# Minibinder edits against an AHH domain-containing protein

The target is an AHH domain-containing protein from the Chryseobacterium group.

Target sequence: MLKGDLRQAHHIIPWELYDNPVVQKASLSSNAFHMNEAINGIPLNNVQHYGSHANYNARIEQYLNNWNAANPNATPDQAYNYAMYIIQKAKTAIQNNPTIKINDLIF

Starting binder: NLSEKEKRELSAKEAEKYIKIIKKLKKEGASEKEIYRALNKFLIAMKAITGDKKLTKEFMKYLYKEAGLPEEMLFNH

This is the structural model for those sequences.
């Protein structure tokens, strides 16, 4: 379901990675991952959102790129499953640290 | 190699194509996943046309607005 209540929600896998090979392969899966679907969104409070997101984005990219290199023959459904794993991993770190900028998270 | 003007013209044309497709899907009561599959095809085409994340984001916003999708999107920040 497309949701109008996603405004101000943060992309867990950042939009800047829409052309990442894992993201594109997941987009071809049976579940058809899309960057703007609700599962890839999480609300951030002002403390968490503050400042640059460059370190956070680089960490997500590193996970995706490392998995892609280790799994060159992965199916679209396997790429989707990994994308969901990363989303849950990042979501847990964000939710457990409501007073920390996401750029400072280690996960 | 496409010029900036050519990239914009092709991007606008591709966006109009998918605006029509998505409007039809919505009218027919298509599932959320069917709409996402159409959006994913548009993104693949935009990578091929532009190679430019900024331009792709611009046309994705345009498509959302014209196709009646929620405009309060995460990539608007």
């Amino acid at each position: 379901m497309l949701k109008g209540d996603l405004r101000q929600a943060h992309h867990i896998i950042p939009w800047e990675l829409y052309d990442n090979p894992v993201v594109q392969k997941a987009s071809l899966s049976s579940n058809a991952f899309h960057m703007n679907e609700a599962i890839n969104g999480i609300p951030l409070n002002n403390v968490q959102h503050y400042g640059s997101h460059a370190n956070y984005n680089a960490r997500i990219e590193q996970y995706l790129n490392n998995w892609n290199a280790a799994n060159p023959n992965a199916t679209p459904d396997q790429a989707y499953n990994y994308a969901m794993y990363i989303i849950q991993k990042a979501k847990t770190a964000i939710q457990n640290n409501p007073t920390i900028k996401i750029n400072d998270l280690i996960f | 190699n496409l010029s900036e003007k050519e990239k914009r013209e092709l991007s606008a044309k591709e966006a109009e194509k998918y605006i029509k497709i998505i409007k039809k899907l919505k009218k027919e009561g298509a599932s959320e996943k069917e709409i996402y599959r159409a959006l994913n095809k548009f993104l693949i085409a935009m990578k091929a046309i532009t190679g430019d994340k900024k331009l792709t984001k611009e046309f994705m916003k345009y498509l959302y607005k014209e196709a009646g999708l929620p405009e309060e999107m995460l990539f608007n920040h």

All structures and binding effects described here are computed, and none is measured.

## Round 1: Y36F, L74Y

In the starting binder, the first template, Y36 on helix 2 rests against target H34 and E37, while loop residue L74 grazes target H11. The variant is predicted to bind more strongly and becomes the template.

F36 adds contact with target N36. Y74 lies against target H11, N36 and E37 and hydrogen-bonds to the backbone from N36 to A38. A ring with a hydroxyl may anchor this loop better than leucine, though either edit could be responsible.

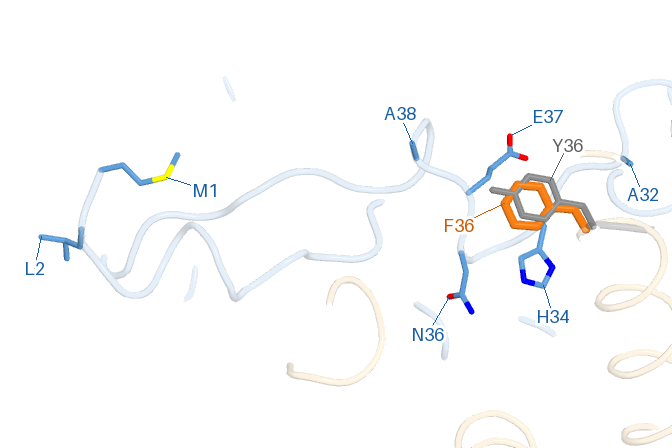
Y36F beside target H34, N36 and E37, with the old side chain gray, the new one orange and target residues blue. These views use one predicted model apiece and draw its polar contacts as dashes; the text follows the consensus of the predictions, so the two can differ.

## Round 2: S11A, L39I, K54S, Y74L

Binder S11 and K54 have no lasting target contact, L39 touches target H34, and Y74 holds the backbone around target E37. The predicted affinity trails the template's by a wide margin.

No reliable binding arrangement emerges. Leucine cannot make the tyrosine's side-chain hydrogen bonds, which is one plausible cause.

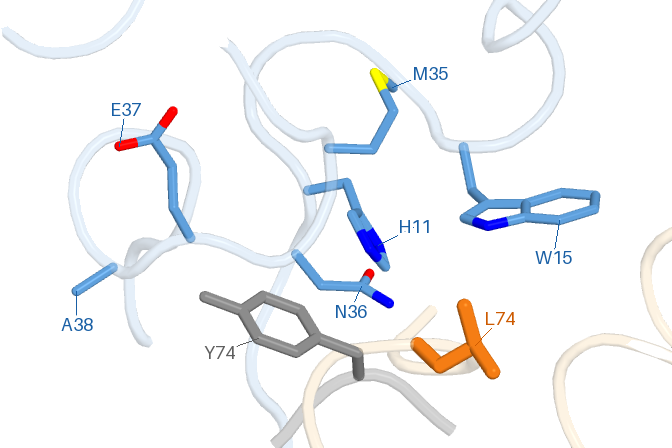
Y74L near target H11, N36 and E37, with the variant overlaid on the template's pose.

## Round 3: N40Y, T56V

Binder N40 hydrogen-bonds to target H34 and the backbone of S27, A32 and F33. T56, on helix 3, sits against target W15 and Y18 and hydrogen-bonds to Y18. Once both edits are made, the modelled interaction is badly undermined.

The complex has no dependable structure. Both edits replace small hydrogen-bonding side chains, and this setting may not compensate for the loss.

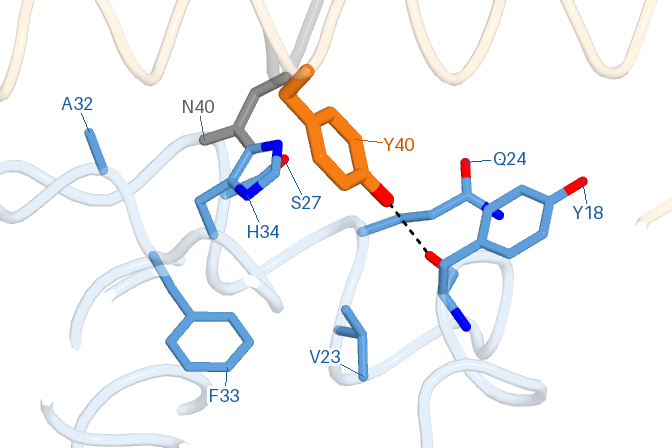
N40Y among target Y18, S27, F33 and H34.

## Round 4: N40Y, M60D, P70V, M73A

Binder N40 has the same hydrogen bonds, M60 brushes target H34 and N36, M73 touches target G41, and P70 has no regular partner. The set seems to help predicted binding and is carried forward.

The binder repositions. Y40 nestles among target Y18, V23, Q24, S27, H34 and M35 and hydrogen-bonds to the Y18 backbone. D60 hydrogen-bonds to target W15, while V70 and A73 make no lasting contact. Given round 3, the value of tyrosine at 40 apparently depends on the accompanying residues.

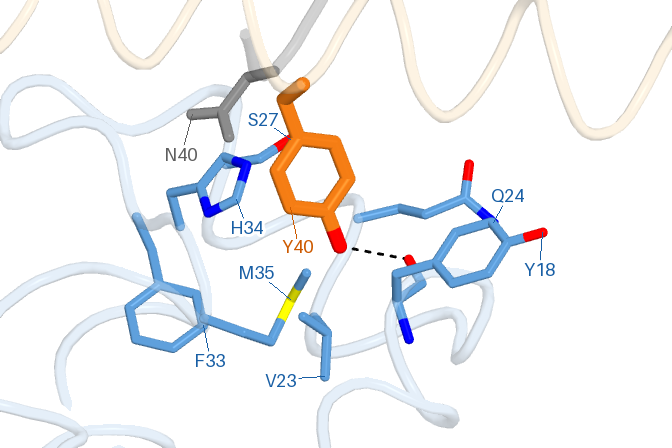
N40Y among target Y18, V23, Q24, H34 and M35.

## Round 5: Y40W, D60N, Y64H, A73V

Binder Y40 fills the site beside target Y18, D60 and Y64 hydrogen-bond to target W15 and N36 respectively, and A73 has no partner. This variant is expected to bind far less strongly than the template.

Its placement is uncertain. Tryptophan lacks tyrosine's hydroxyl and may be too wide here, but the hydrogen-bonding groups at 60 and 64 change too.

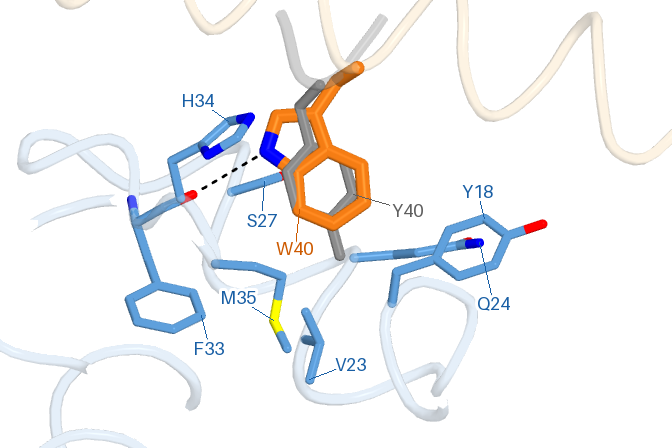
Y40W among target Y18, Q24, H34 and M35.

## Round 6: K33L, R37L, E72W, Y74W

Binder K33 hydrogen-bonds to target N31, and R37 to the target S29 backbone. E72 and Y74 now touch target K3 and M1 respectively. The computed affinity falls far below the template's.

No convincing complex forms. The leucines may remove useful hydrogen bonds to a polar target loop, and the tryptophans may crowd the binder's own loop.

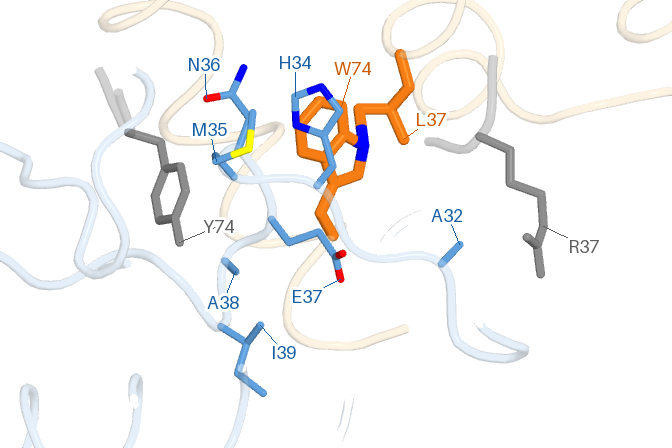
Y74W and R37L near target A32, N36 and E37, with the variant overlaid on the template's pose.

## Round 7: L39V, K57R, E72D

Binder L39 skims target H34, K57 lies on target W15 and forms a salt bridge with E16, and E72 touches target K3. With these edits, the predicted interaction is greatly weakened.

The binder shifts. V39 meets target H34 and D72 moves against target N36, E37 and A38, but R57 lacks the salt bridge, and binder Y40 and K53 both leave target Y18. The new loop contacts probably cannot repay those losses.

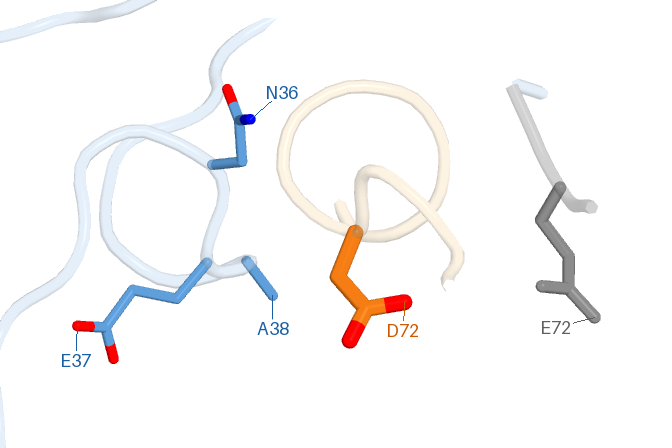
E72D beside target N36, E37 and A38, with the template overlaid on the variant's pose.

## Round 8: A15V, K47Q, T56V, Y62E

Binder K47 touches target Y18 and forms a salt bridge with D19, and T56 sits on target W15 and Y18. A15 and Y62 have no regular target contact. Together the edits appear to improve computed binding, and all enter the template.

Q47 trades the salt bridge for a hydrogen bond to target Y18. V56 keeps both aromatic neighbours, while V15 and E62 still lack partners. Threonine had already lost its hydrogen bond in this template, unlike in round 3, so nonpolar valine may now suit the rings better.

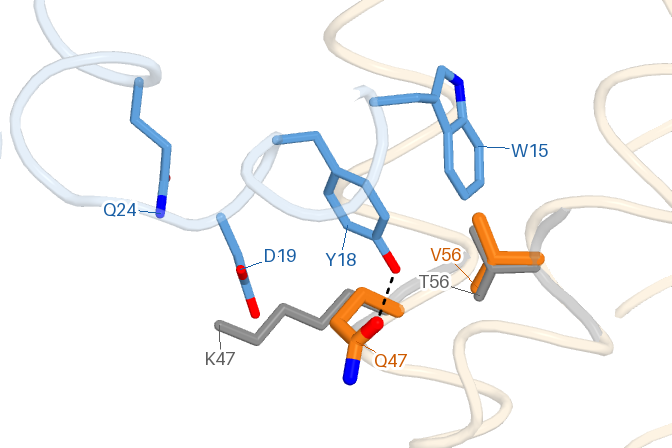
K47Q and T56V beside target W15, Y18, D19 and Q24.

## Round 9: I44F, G51D, V70P

Binder I44 touches target Q24, while loop residues G51 and V70 have no lasting contact. The variant is predicted to bind more tightly and replaces the template.

In an adjusted pose, F44 spans target Q24 and L28, and D51 has no partner. The restored P70 and binder E32 both meet target L2, and Q47 moves its hydrogen bond to target Q24. Wider nonpolar coverage at L28 and L2 plausibly contributes.

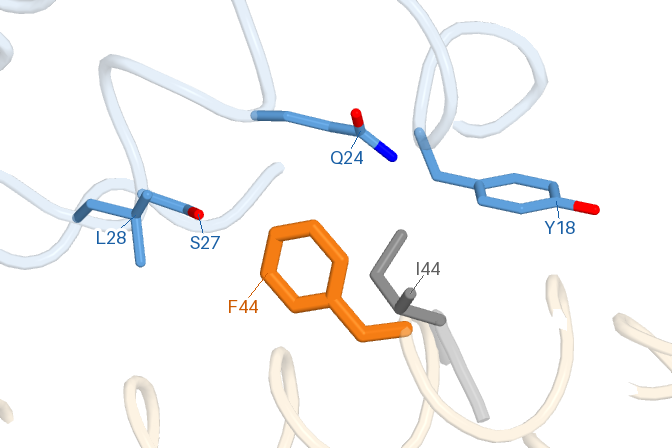
I44F beside target Q24, S27 and L28.

## Round 10: F36Y, Y40N, Q47K, Y74L

These edits restore starting residues. Binder F36 touches target L2, H34, N36 and E37, Y40 occupies its site, Q47 bonds to target Q24, and Y74 contacts target L2, L6, H11 and N36. The expected affinity is far below the template's.

The pose changes. N40 bonds to the backbone of target S27 and F33 but leaves much of the site unfilled. Y36 loses target L2 and N36, and L74 keeps only N36. K47 retains the bond to target Q24, so reduced aromatic packing is the likelier explanation.

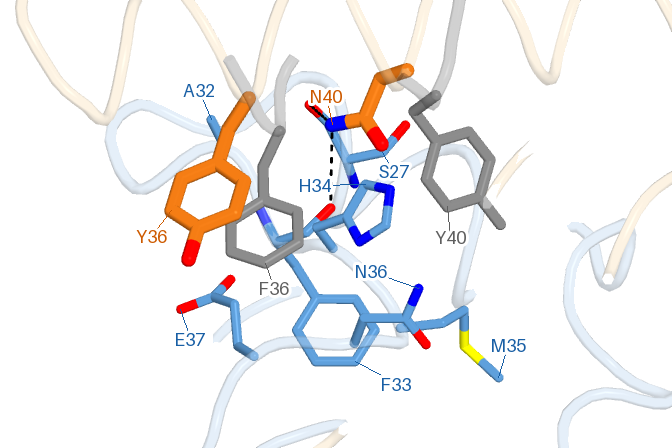
Y40N and F36Y beside target S27, F33, H34 and E37.

## Round 11: F36L, F44Y, V56I, F75L

Binder F36 reaches from target L2 to H34, F44 covers target Q24 and L28, V56 touches target W15 and Y18, and F75 touches W15. Once these are changed, the modelled interaction is weakened.

The binder moves, leaving L36 with target A32 and E37. Y44 hydrogen-bonds to target Q24 and S27 but loses L28, I56 loses target Y18, and L75 exchanges target W15 for A9 and H11. The added polar bonds seem not to replace the lost packing.

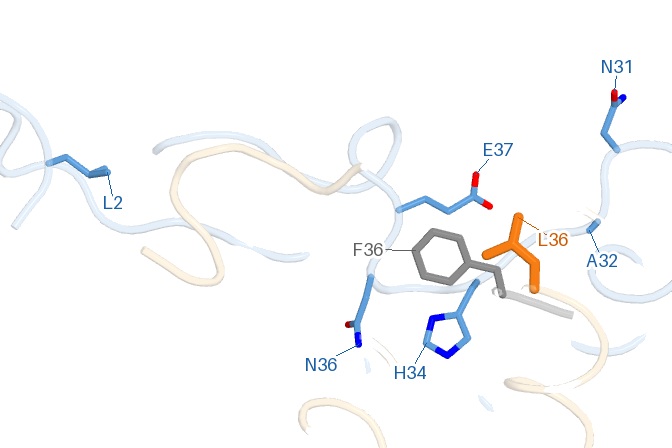
F36L near target L2, A32, H34 and E37.

## Round 12: F36H, K53M, D60F

Binder F36 sits by target H34, and D60 hydrogen-bonds to target W15. K53 touches target Y18, bonds to the E16 backbone and forms a salt bridge with D19. The combination seems to hurt predicted binding severely.

No trustworthy pose results. Methionine and phenylalanine cannot supply those polar bonds, and histidine makes a packing position more polar. Any of these could matter.

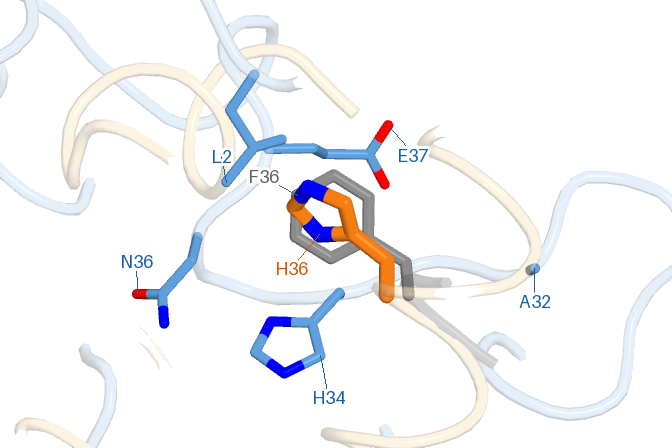
F36H near target L2, H34 and N36, with the variant overlaid on the template's pose.

## Round 13: K33Q, Q47R

Binder K33 leans on target N31, and Q47 hydrogen-bonds to target Q24. The variant's computed binding is much weaker than the template's.

Q33 touches target N31 and A32, while R47 gives up Q24 for target Y18 and a salt bridge with D19. These local contacts do not explain the drop. The accompanying shift may, since it separates binder E32, F36 and Y40 from target L2, N36 and V23 respectively.

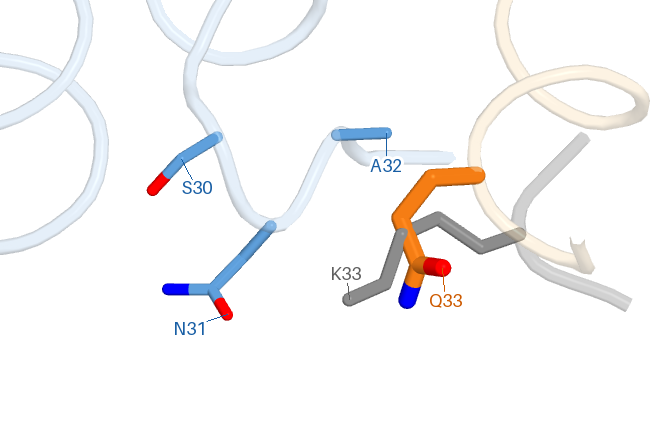
K33Q beside target S30, N31 and A32.

## Round 14: Y40T, F44S, K53R, Y74W

Binder Y40 and F44 cover the target helix around Q24, K53 pairs with target D19, and Y74 lies against target L2, L6 and N36. The predicted affinity lags far behind the template's.

The model finds no secure placement. Shrinking two neighbouring rings on helix 2 probably removes much of the packing surface, although the other edits may contribute.

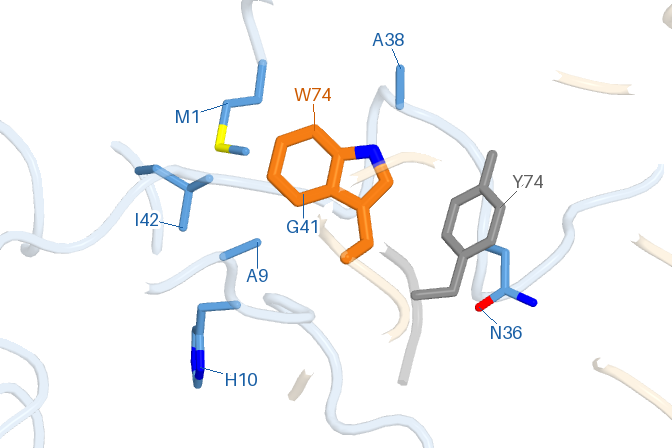
Y74W near target M1, A9, H10 and N36.

## Round 15: F44M, V56L

Binder F44 touches target Q24 and L28, and V56 touches target W15 and Y18. With both edits in place, the interaction is predicted to weaken.

M44 keeps only target Q24, while L56 retains both rings. The binder also shifts, with E32 leaving target L2, and F36 and Y64 leaving target N36. As in round 11, losing target L28 may matter, but both rounds also enlarge position 56.

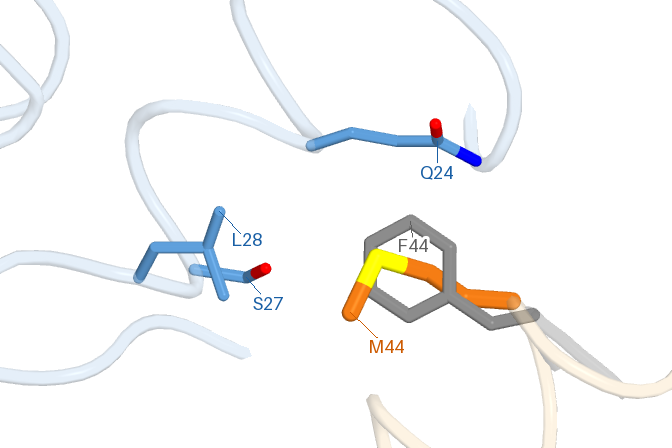
F44M beside target Q24, S27 and L28.

## Round 16: E32I, L39R, F75Q

Binder E32 touches target M1 and L2 and hydrogen-bonds to the L2 backbone. L39 only brushes target H34, and F75 rests on target W15. These edits appear to damage modelled binding heavily.

The binding geometry is unresolved. Possible causes are a lost hydrogen bond at 32, a long charged side chain crowding position 39, and lost ring packing at 75.

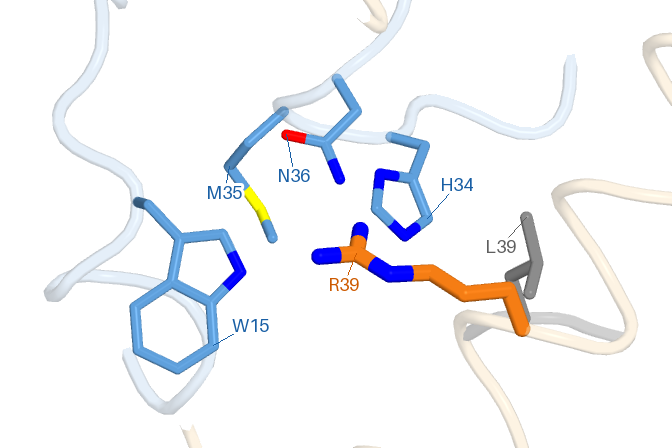
L39R near target W15, H34 and M35, with the variant overlaid on the template's pose.

## What the predictions favor

The round 9 template is the best design, with a confidently modelled interface and far stronger predicted binding than the starting binder.

Final binder: NLSEKEKRELSAKEVEKYIKIIKKLKKEGASEKEIFRALYKFLFAMQAITDDKKLVKEFDKELYKEAGLPEEAYFNH

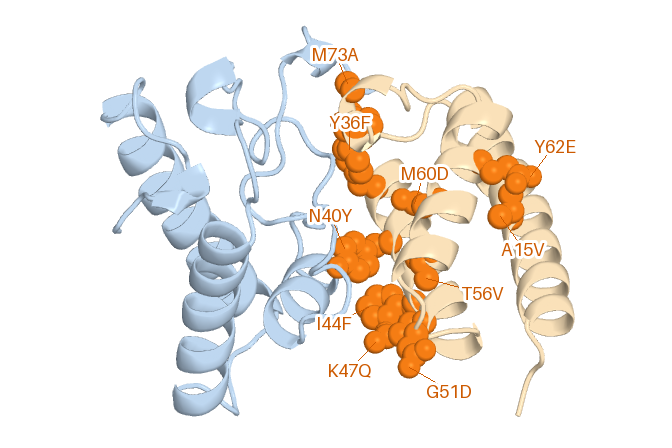
The whole final complex, with the target pale blue, the binder pale orange and side chains that differ from the start as orange spheres.

Because edits come in groups, preferences at single positions are inferences. The predictions favor an aromatic face on binder helix 2: F36 against target L2, H34 and N36, Y40 between target Y18 and M35, and F44 across target Q24 and L28. On helix 3, they favor compact, nonpolar V56 against target W15 and Y18. In the binder's terminal loop, P70 and Y74 cover target L2, and F75 meets target W15.

Polar binder side chains surround this packing. K53 and K57 pair with target D19 and E16, while Q47, D60 and Y64 hydrogen-bond to target Q24, W15 and N36 respectively. E32 and R37 bond to the target backbone.

The predictions disfavor combinations that shrink the aromatic residues, put tryptophan at 40 or 74, enlarge position 56, or make the polar rim hydrophobic. A new salt bridge or hydrogen bond is not favored when it comes with a shift that costs existing packing.